# Redesigning a minibinder for StbB

The target was plasmid stability protein StbB.

Target sequence: MILLDTNVISEPQRREPNAHVLDWIDAQALETLYLSTITVAELRAGIALMPVGKRQDSLRENLEKHLLPMFANRVLSFDMTCTKAYAELLAKSRAAGLAVETADAFIAAIALANGFTVATRDTGPFEAAGLNVINPWEA

Starting binder sequence: VREEIEEVYEEFRAEGRLAETMIYGYALASAANLSPEAAPELTPENLRRAGRDPEALRELLRFFRRNQ

Here is the predicted structure of the unmutated complex.
Amino acid sequence: MILLDTNVISEPQRREPNAHVLDWIDAQALETLYLSTITVAELRAGIALMPVGKRQDSLRENLEKHLLPMFANRVLSFDMTCTKAYAELLAKSRAAGLAVETADAFIAAIALANGFTVATRDTGPFEAAGLNVINPWEA
Amino acid sequence: VREEIEEVYEEFRAEGRLAETMIYGYALASAANLSPEAAPELTPENLRRAGRDPEALRELLRFFRRNQ
């Protein structure tokens, strides 16, 4: 089971997507791919912060009507079961002198609590948390 | 052209091809904004071929971005 970081799931919607990353995504069985509520929030926020216009409308429709329904039962929440892992990974990262962005810390905690591998372009924070990490740009 | 895009979108979705489903979902969401001159090139066969050829896929995405 693989938890997709925001940068991975965003790649197909970029102006010039990396073909290797697209191939990696499509090589995975869809049933093994998960999102976090943190990533869903980041995707929605990214669209909401765009200039009003046709591109914003198209991205919103694609997210809400096409992408999210594909993950209906495979979106993991940050809940009470994640809170211990969150505290421990922050303490570990600070002891190692590493700054961890808040969203990355929440995603890492969800993955730790559920025993998931993380797919991300930015492997450092998740490796520091002790997770198994795949970088689709290098895989 | 919307019907052609939807046909290909549903095929990729049924196959579990996440990346293509997202790309063609964006194309489907954008279909109302396409110029009439673009429509003849967006046949189901051309759209399916783009899903199997990375360079054709990048060209298709550039096309949709330019027509917005």
């Amino acid at each position: 089971m693989i938890l997709l970081d925001t940068n991975v799931i965003s790649e197909p919607q970029r102006r010039e997507p990396n073909a290797h990353v697209l191939d990696w995504i499509d090589a995975q069985a869809l049933e093994t791919l998960y999102l976090s509520t943190i990533t869903v929030a980041e995707l929605r926020a990214g669209i909401a912060l765009m200039p009003v216009g046709k591109r914003q409308d198209s991205l919103r429709e694609n997210l809400e009507k096409h992408l999210l329904p594909m993950f209906a039962n495979r979106v993991l929440s940050f809940d009470m079961t994640c809170t211990k892992a969150y505290a421990e990974l922050l303490a570990k990262s600070r002891a190692a002198g590493l700054a961890v962005e808040t969203a990355d810390a929440f995603i890492a905690a969800i993955a730790l609590a559920n025993g998931f591998t993380v797919a991300t372009r930015d492997t450092g924070p998740f490796e520091a948390a002790g997770l198994n990490v795949i970088n689709p740009w290098e895989a | 052209v919307r019907e052609e895009i939807e046909e290909v979108y549903e095929e990729f979705r049924a196959e579990g091809r996440l990346a293509e489903t997202m790309i063609y979902g964006y194309a489907l969401a954008s279909a109302a904004n396409l110029s009439p001159e673009a429509a003849p090139e967006l046949t189901p066969e051309n759209l399916r071929r783009a899903g199997r050829d990375p360079e054709a896929l990048r060209e298709l995405l550039r096309f949709f971005r330019r027509n917005q």

All structures and binding effects described here were computed, and none were measured.

Step 1. With L18R and L28F, the binder was predicted to bind the target far less strongly. In the starting design, Leu18 on the binder's second helix lay against a hydrophobic patch formed by the target's Ile25, Leu30, Met70 and Phe71, while Leu28, farther along that helix, only grazed target His66. The variant could not be placed reliably, so its contacts were unknown. Burying a charged arginine among greasy side chains was a plausible cause, although the two changes were not separated. The starting design remained the parent sequence, the best so far and the basis for the next step.

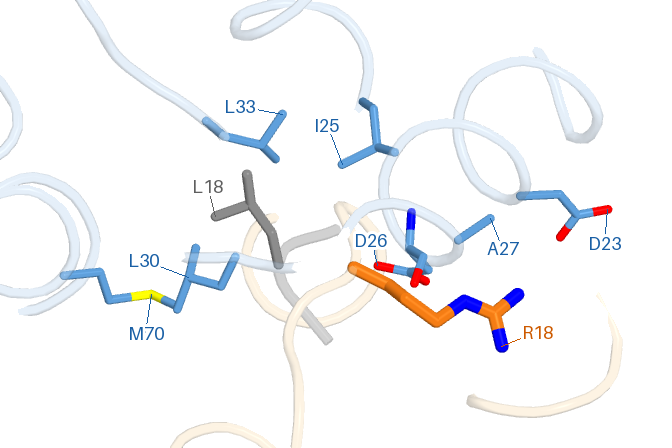
L18R laid onto the parent's pose near target Ile25, Asp26, Leu30 and Met70, with the old side chain in gray, the new one in orange and target residues in blue. Here and below, any dashes link polar atoms that lie close in one sampled model; the text counts only contacts that most of the models share.

Step 2. Owing to A19L, the modelled complex weakened. The binder's Ala19 had tucked its methyl group against target Leu22 and Ile25 while its backbone hydrogen-bonded to target Asp26. No dependable pose emerged with leucine there. A backbone that comes this close to the target leaves little space for a side chain, so leucine may simply have been too big. The change was dropped.

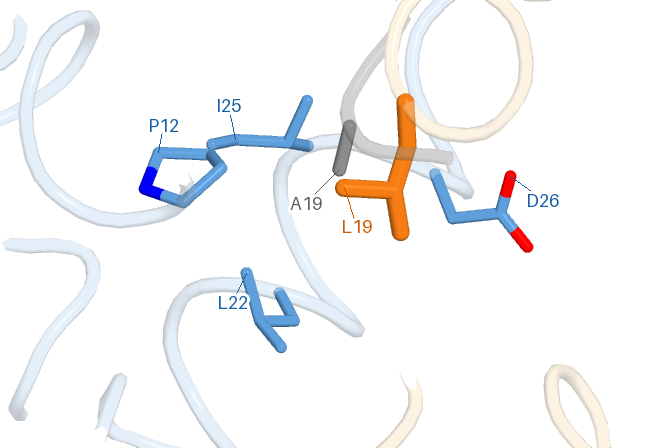
A19L beside target Pro12, Leu22, Ile25 and Asp26.

Step 3. The pair T21Y and I23V was predicted to be highly unfavorable for binding. On the binder's second helix, Thr21 had rested on target Met70 and Ile23 on target Pro12, and the variant's position on the target was uncertain. The tyrosine ring may have crowded the interface, or the shorter valine may have left a gap over the proline, but neither was tested alone. The parent sequence stayed as it was.

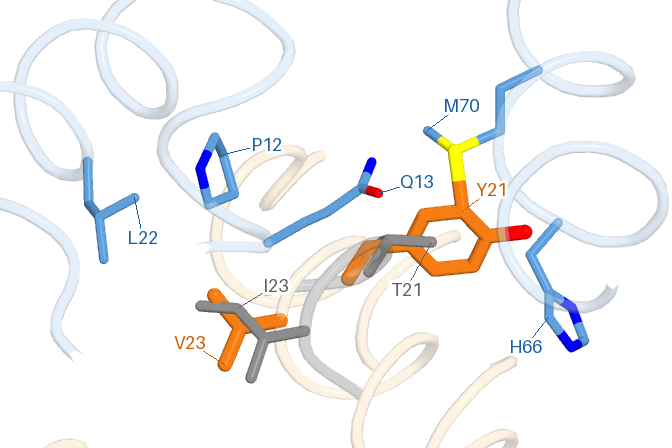
T21Y and I23V with target Pro12, Gln13, Leu22, His66 and Met70.

Step 4. For L61I with R65H, the predicted binding outlook was strongly positive. Both positions lay on the binder's fourth helix, facing a target loop. Leu61 had touched target Pro17, and Ile61 reached target Arg15 as well. The binder's Arg65 had hydrogen-bonded to the backbone of that same Arg15, but in doing so had brought like charges together. His65 still lay against Arg15, bonded to it through its own backbone, and added a hydrogen bond to target Arg55. Elsewhere, binder Met22 gained contact with target Gln13 and binder Leu28 with target His66, while binder Ser30 lost its bond to target Ser58 and binder Pro54 left target Ala19. A mostly neutral histidine probably suited this arginine-rich corner better, though the isoleucine may have shared the credit. Both changes entered the parent sequence.

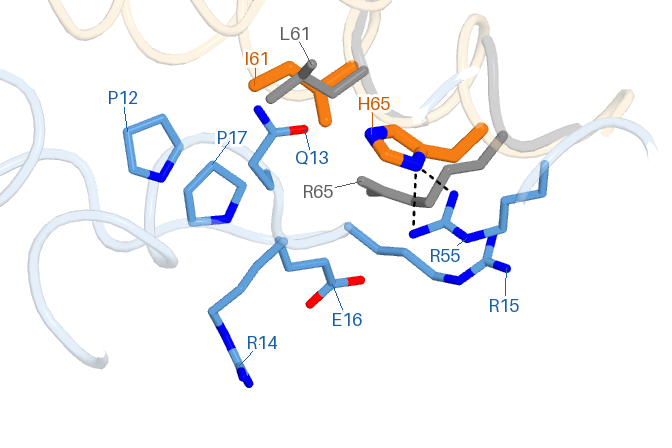
L61I and R65H beside the target stretch from Pro12 to Pro17 and target Arg55.

Step 5. Given L18Q and A19G, the binder was expected to bind much worse. Its Leu18 had covered the target's hydrophobic patch, and its Ala19 had fitted against target Pro12, Leu22 and Ile25. The variant found no convincing placement. Glutamine is polar, and glycine both lacks a side chain and tends to loosen helices, so either could have undermined this end of the second helix. Neither was kept.

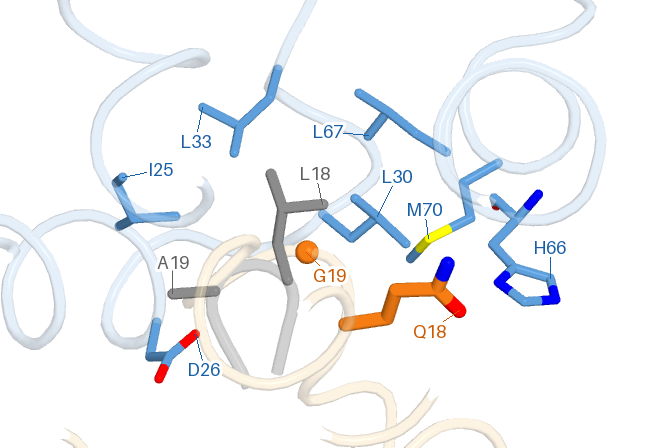
L18Q and A19G laid onto the parent's pose, with target Ile25, Asp26, Leu30, Leu67 and Met70.

Step 6. With M22I, the binder was predicted to hold the target more strongly. Met22, on the binder's second helix, had touched target Ile9, Pro12, Gln13 and Leu67. Isoleucine kept Pro12 and Leu67, along with the hydrogen bond from its backbone to target Asn62, but gave up the rest. The contacts alone did not explain the gain. One possibility is that a compact, branched side chain has less freedom to lose on binding than flexible methionine. Ile22 was carried forward.

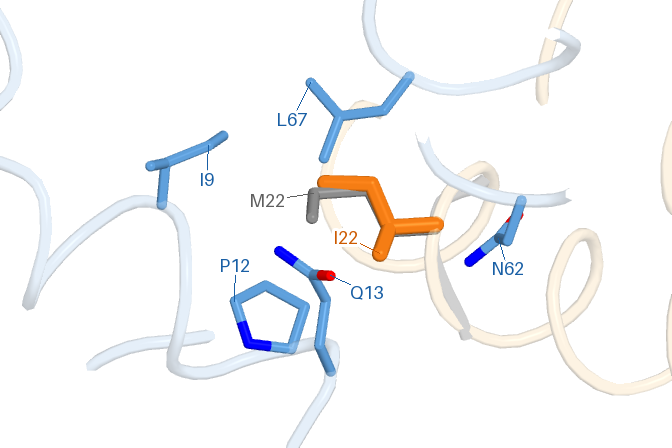
M22I among target Ile9, Pro12, Gln13, Asn62 and Leu67.

Step 7. Owing to L18F, the computed complex weakened sharply. The binder's Phe18 kept all of leucine's partners and also reached target Ile9 and Leu33. Along the same helix, binder Ala29 gained contact with target Asn62 and binder Asn33 bonded to target Ser58, while binder Ile23 lost touch with target Leu22. Those shifts suggested that fitting the larger ring disturbed how the helix sat. Whatever the cause, a hydrophobic side chain with wider contacts was no substitute for leucine, which stayed in the parent sequence.

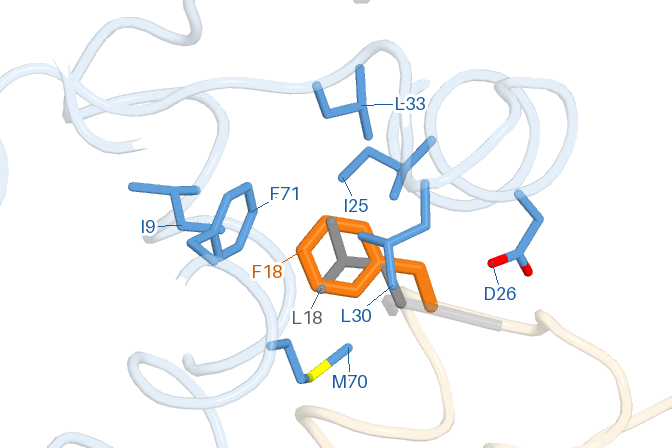
L18F with target Ile9, Ile25, Leu30, Leu33, Met70 and Phe71.

Step 8. The combination of E20M and A29S was predicted to be favorable for binding. Glu20, on the binder's second helix, had held its negative charge near target Asp26. Met20 removed that pairing, lay against target Leu22 and offered a backbone hydrogen bond to Asp26. Farther along, binder Ser29 kept alanine's contacts with target Ser58 and Glu61 and added hydrogen bonds to target His66 and the backbone of target Asn62. Relief of repulsion and the new polar contacts could each have helped, and their shares were unknown. Both changes joined the parent sequence.

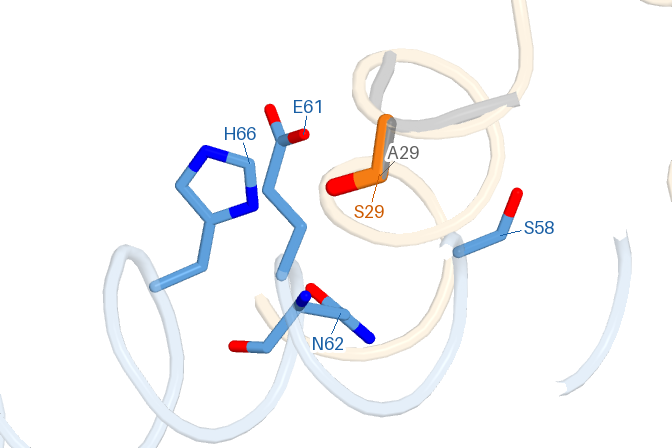
A29S beside target Ser58, Glu61, Asn62 and His66.

Step 9. For A56L, the computed binding outlook was roughly neutral. Position 56 sat on the binder's fourth helix, but neither alanine nor leucine made lasting contact with the target. The extra hydrophobic surface apparently had nothing on StbB to settle against, and the change was not kept.

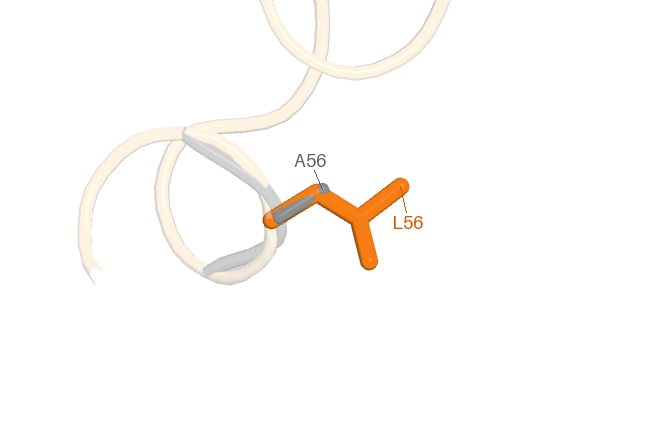
A56L, with no target residue close enough to be drawn.

Step 10. Given T21A and S30A, the binder was expected to bind much as before. Its Ala21 touched target Met70 just as threonine had, and its residue 30 only skimmed target Ser58 as either serine or alanine. Binder Arg13 picked up a contact with Met70, while binder Ser29 lost its bond to target His66. Neither of the removed hydroxyl groups seemed to have contributed much. The parent sequence was unchanged.

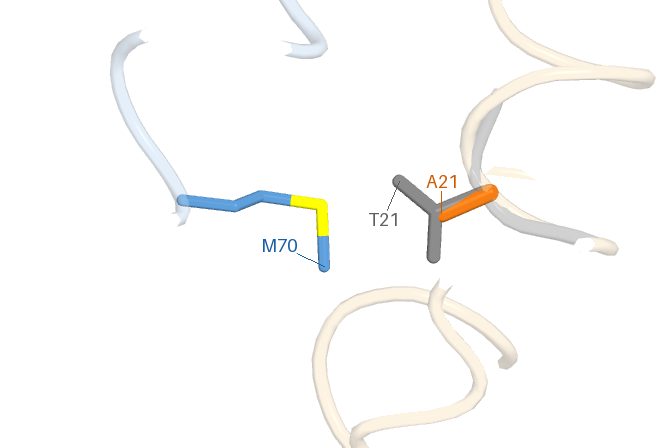
T21A next to target Met70.

Step 11. With T21A alone, the binder was predicted to bind about as strongly as the parent sequence. Again its Ala21 and Arg13 met target Met70, and its Ser29 let go of target His66. This isolated position 21 and suggested that a methyl group was enough to serve the methionine contact. With no clear gain, Thr21 stayed.

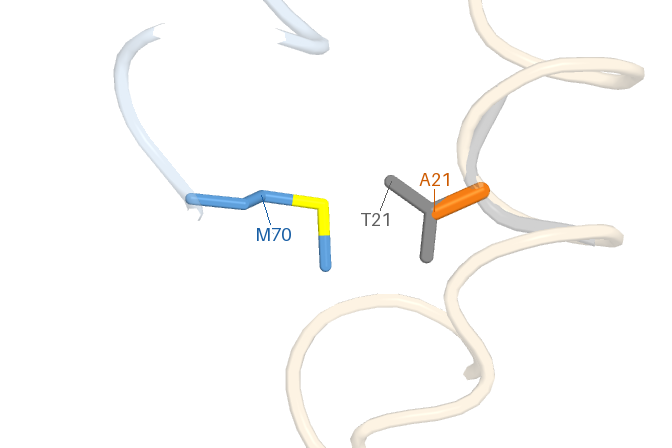
The single change T21A, shown with target Met70.

Step 12. After R13K, the modelled complex held together about as before. In the parent sequence, Arg13 on the binder's first helix had no persistent partner on the target, and lysine found none either. The swap preserved the positive charge outside the main interface, which probably explained the lack of effect. It was not adopted.

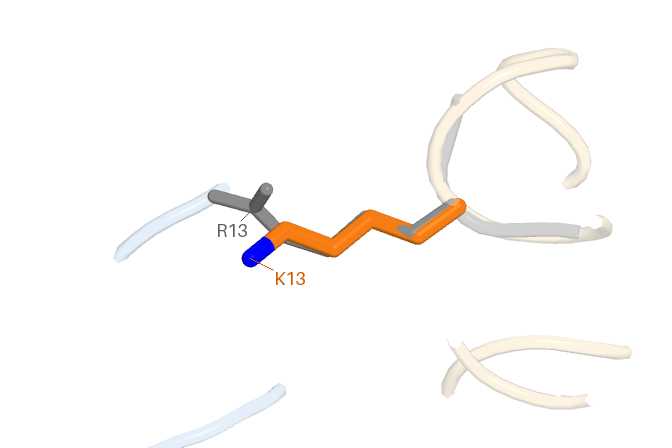
R13K, with no target residue within drawing distance.

Step 13. Together, E6R and R13K were predicted to be essentially neutral for binding. Both lay on the binder's first helix, and neither position engaged the target consistently before or after. Even reversing the charge at position 6 made little difference, presumably because no target charge was near enough to feel it. The parent sequence was retained.

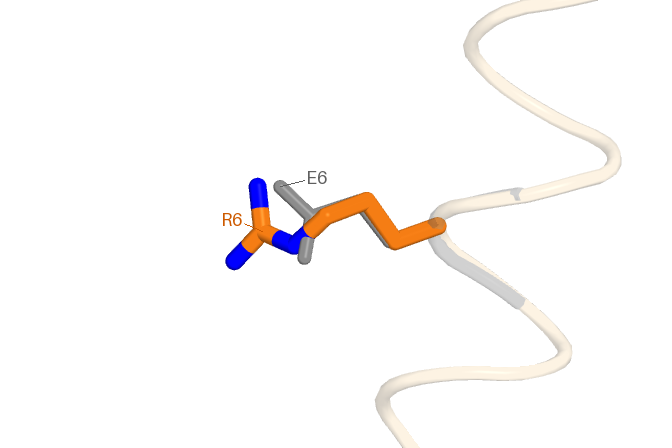
E6R, with no target residue near enough to appear.

Step 14. For M20Y with S30F, the predicted binding outlook was strongly negative. The binder's Tyr20 kept the backbone bond to target Asp26 but lost methionine's contact with target Leu22, and its Phe30 pressed on target Ser58, which serine had only brushed. Binder Gly25, Leu28 and Ser29 all lost interactions with target His66. New hydrogen bonds, from binder Tyr9 to that histidine and from binder His65 to the backbone of target Arg14, evidently did not compensate. One or both rings may have nudged the second helix out of position. Both changes were discarded.

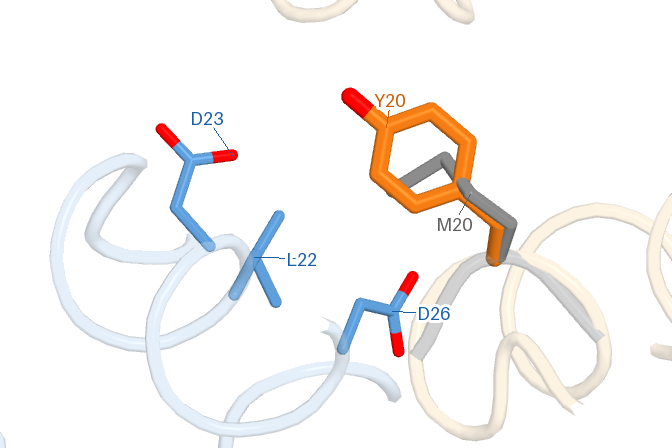
M20Y near target Leu22, Asp23 and Asp26.

Step 15. Given Y9F and R13K, the binder was expected to bind about the same. On its first helix, Phe9 leaned on target His66 as tyrosine had, and Lys13 again had no regular partner. The ring at position 9 thus seemed sufficient without its hydroxyl. The bond from binder Ser29 to target His66 disappeared once more at no evident cost, suggesting that it mattered little. Neither change was carried forward.

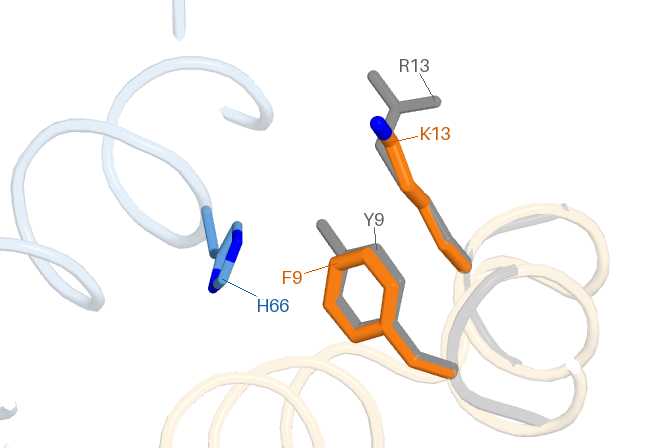
Y9F and R13K, shown with target His66.

Step 16. With M20D and I22F, the binder was predicted to bind far less strongly. Its Asp20 lost the contact with target Leu22 and put a negative charge back beside target Asp26. Its Phe22 kept target Pro12 and Leu67 and spread onto target Gln13 and Asn62. Meanwhile, binder Ser29 lost its bonds to target Asn62 and His66, and binder Pro54 regained target Ala19. Charge repulsion and crowding by the ring were both reasonable explanations, and this step could not tell them apart. The parent sequence stood.

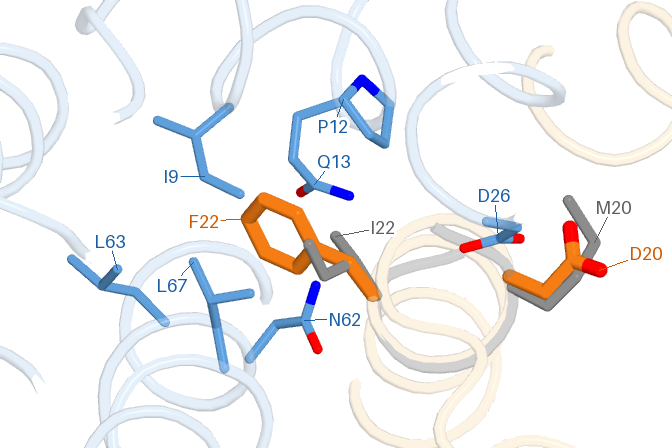
M20D and I22F among target Pro12, Gln13, Asp26, Asn62 and Leu67.

The best design overall was the one reached in step 8, carrying E20M, M22I, A29S, L61I and R65H. It was predicted to bind far better than the starting design, and its interface was modelled with confidence.

Final binder sequence: VREEIEEVYEEFRAEGRLAMTIIYGYALSSAANLSPEAAPELTPENLRRAGRDPEALRELIRFFHRNQ

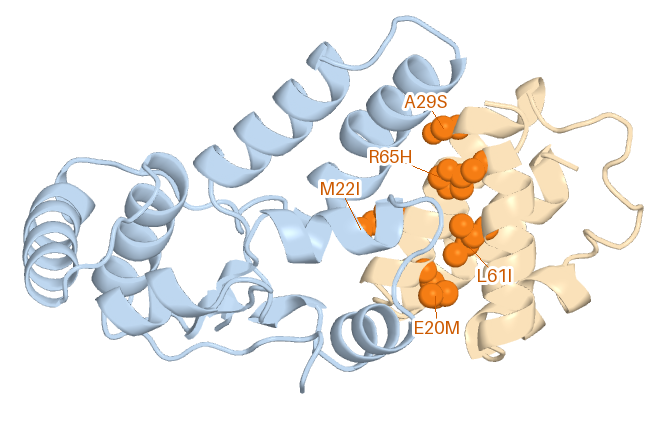
The whole final complex, with the target in pale blue, the binder in pale orange and the side chains that differ from the start as orange spheres.

Taken together, the predictions favored a binder whose second helix carried the interface with small and medium nonpolar side chains. They preferred leucine at position 18, against target Ile25, Leu30, Met70 and Phe71, alanine at the snug position 19, and isoleucine at 22, against target Pro12 and Leu67. Threonine and alanine both served at 21. Uncharged Met20 near target Asp26 and small, polar Ser29 near target Asn62 were favored as a pair, as were Ile61 and His65 on the fourth helix, facing target Arg15, Pro17 and Arg55. The best model also kept binder Tyr26 against target Arg55, Ser58 and Leu59, and salt bridges from binder Arg17 and Arg62 to target Asp26 and Glu16 respectively, though none of these binder residues was varied.

The predictions argued most directly against extra bulk at binder positions 18 and 19. With less certainty, because the changes came in pairs, they also disfavored polar or charged residues at 18, glycine at 19, aromatic rings at 20, 21, 22 and 30, and like charges beside target Asp26 or Arg15. The changes tried at binder positions 6, 9, 13 and 56 made little difference. On this surface, predicted binding benefited from side chains of fitting size and compatible charge more than from larger ones that touched more of the target.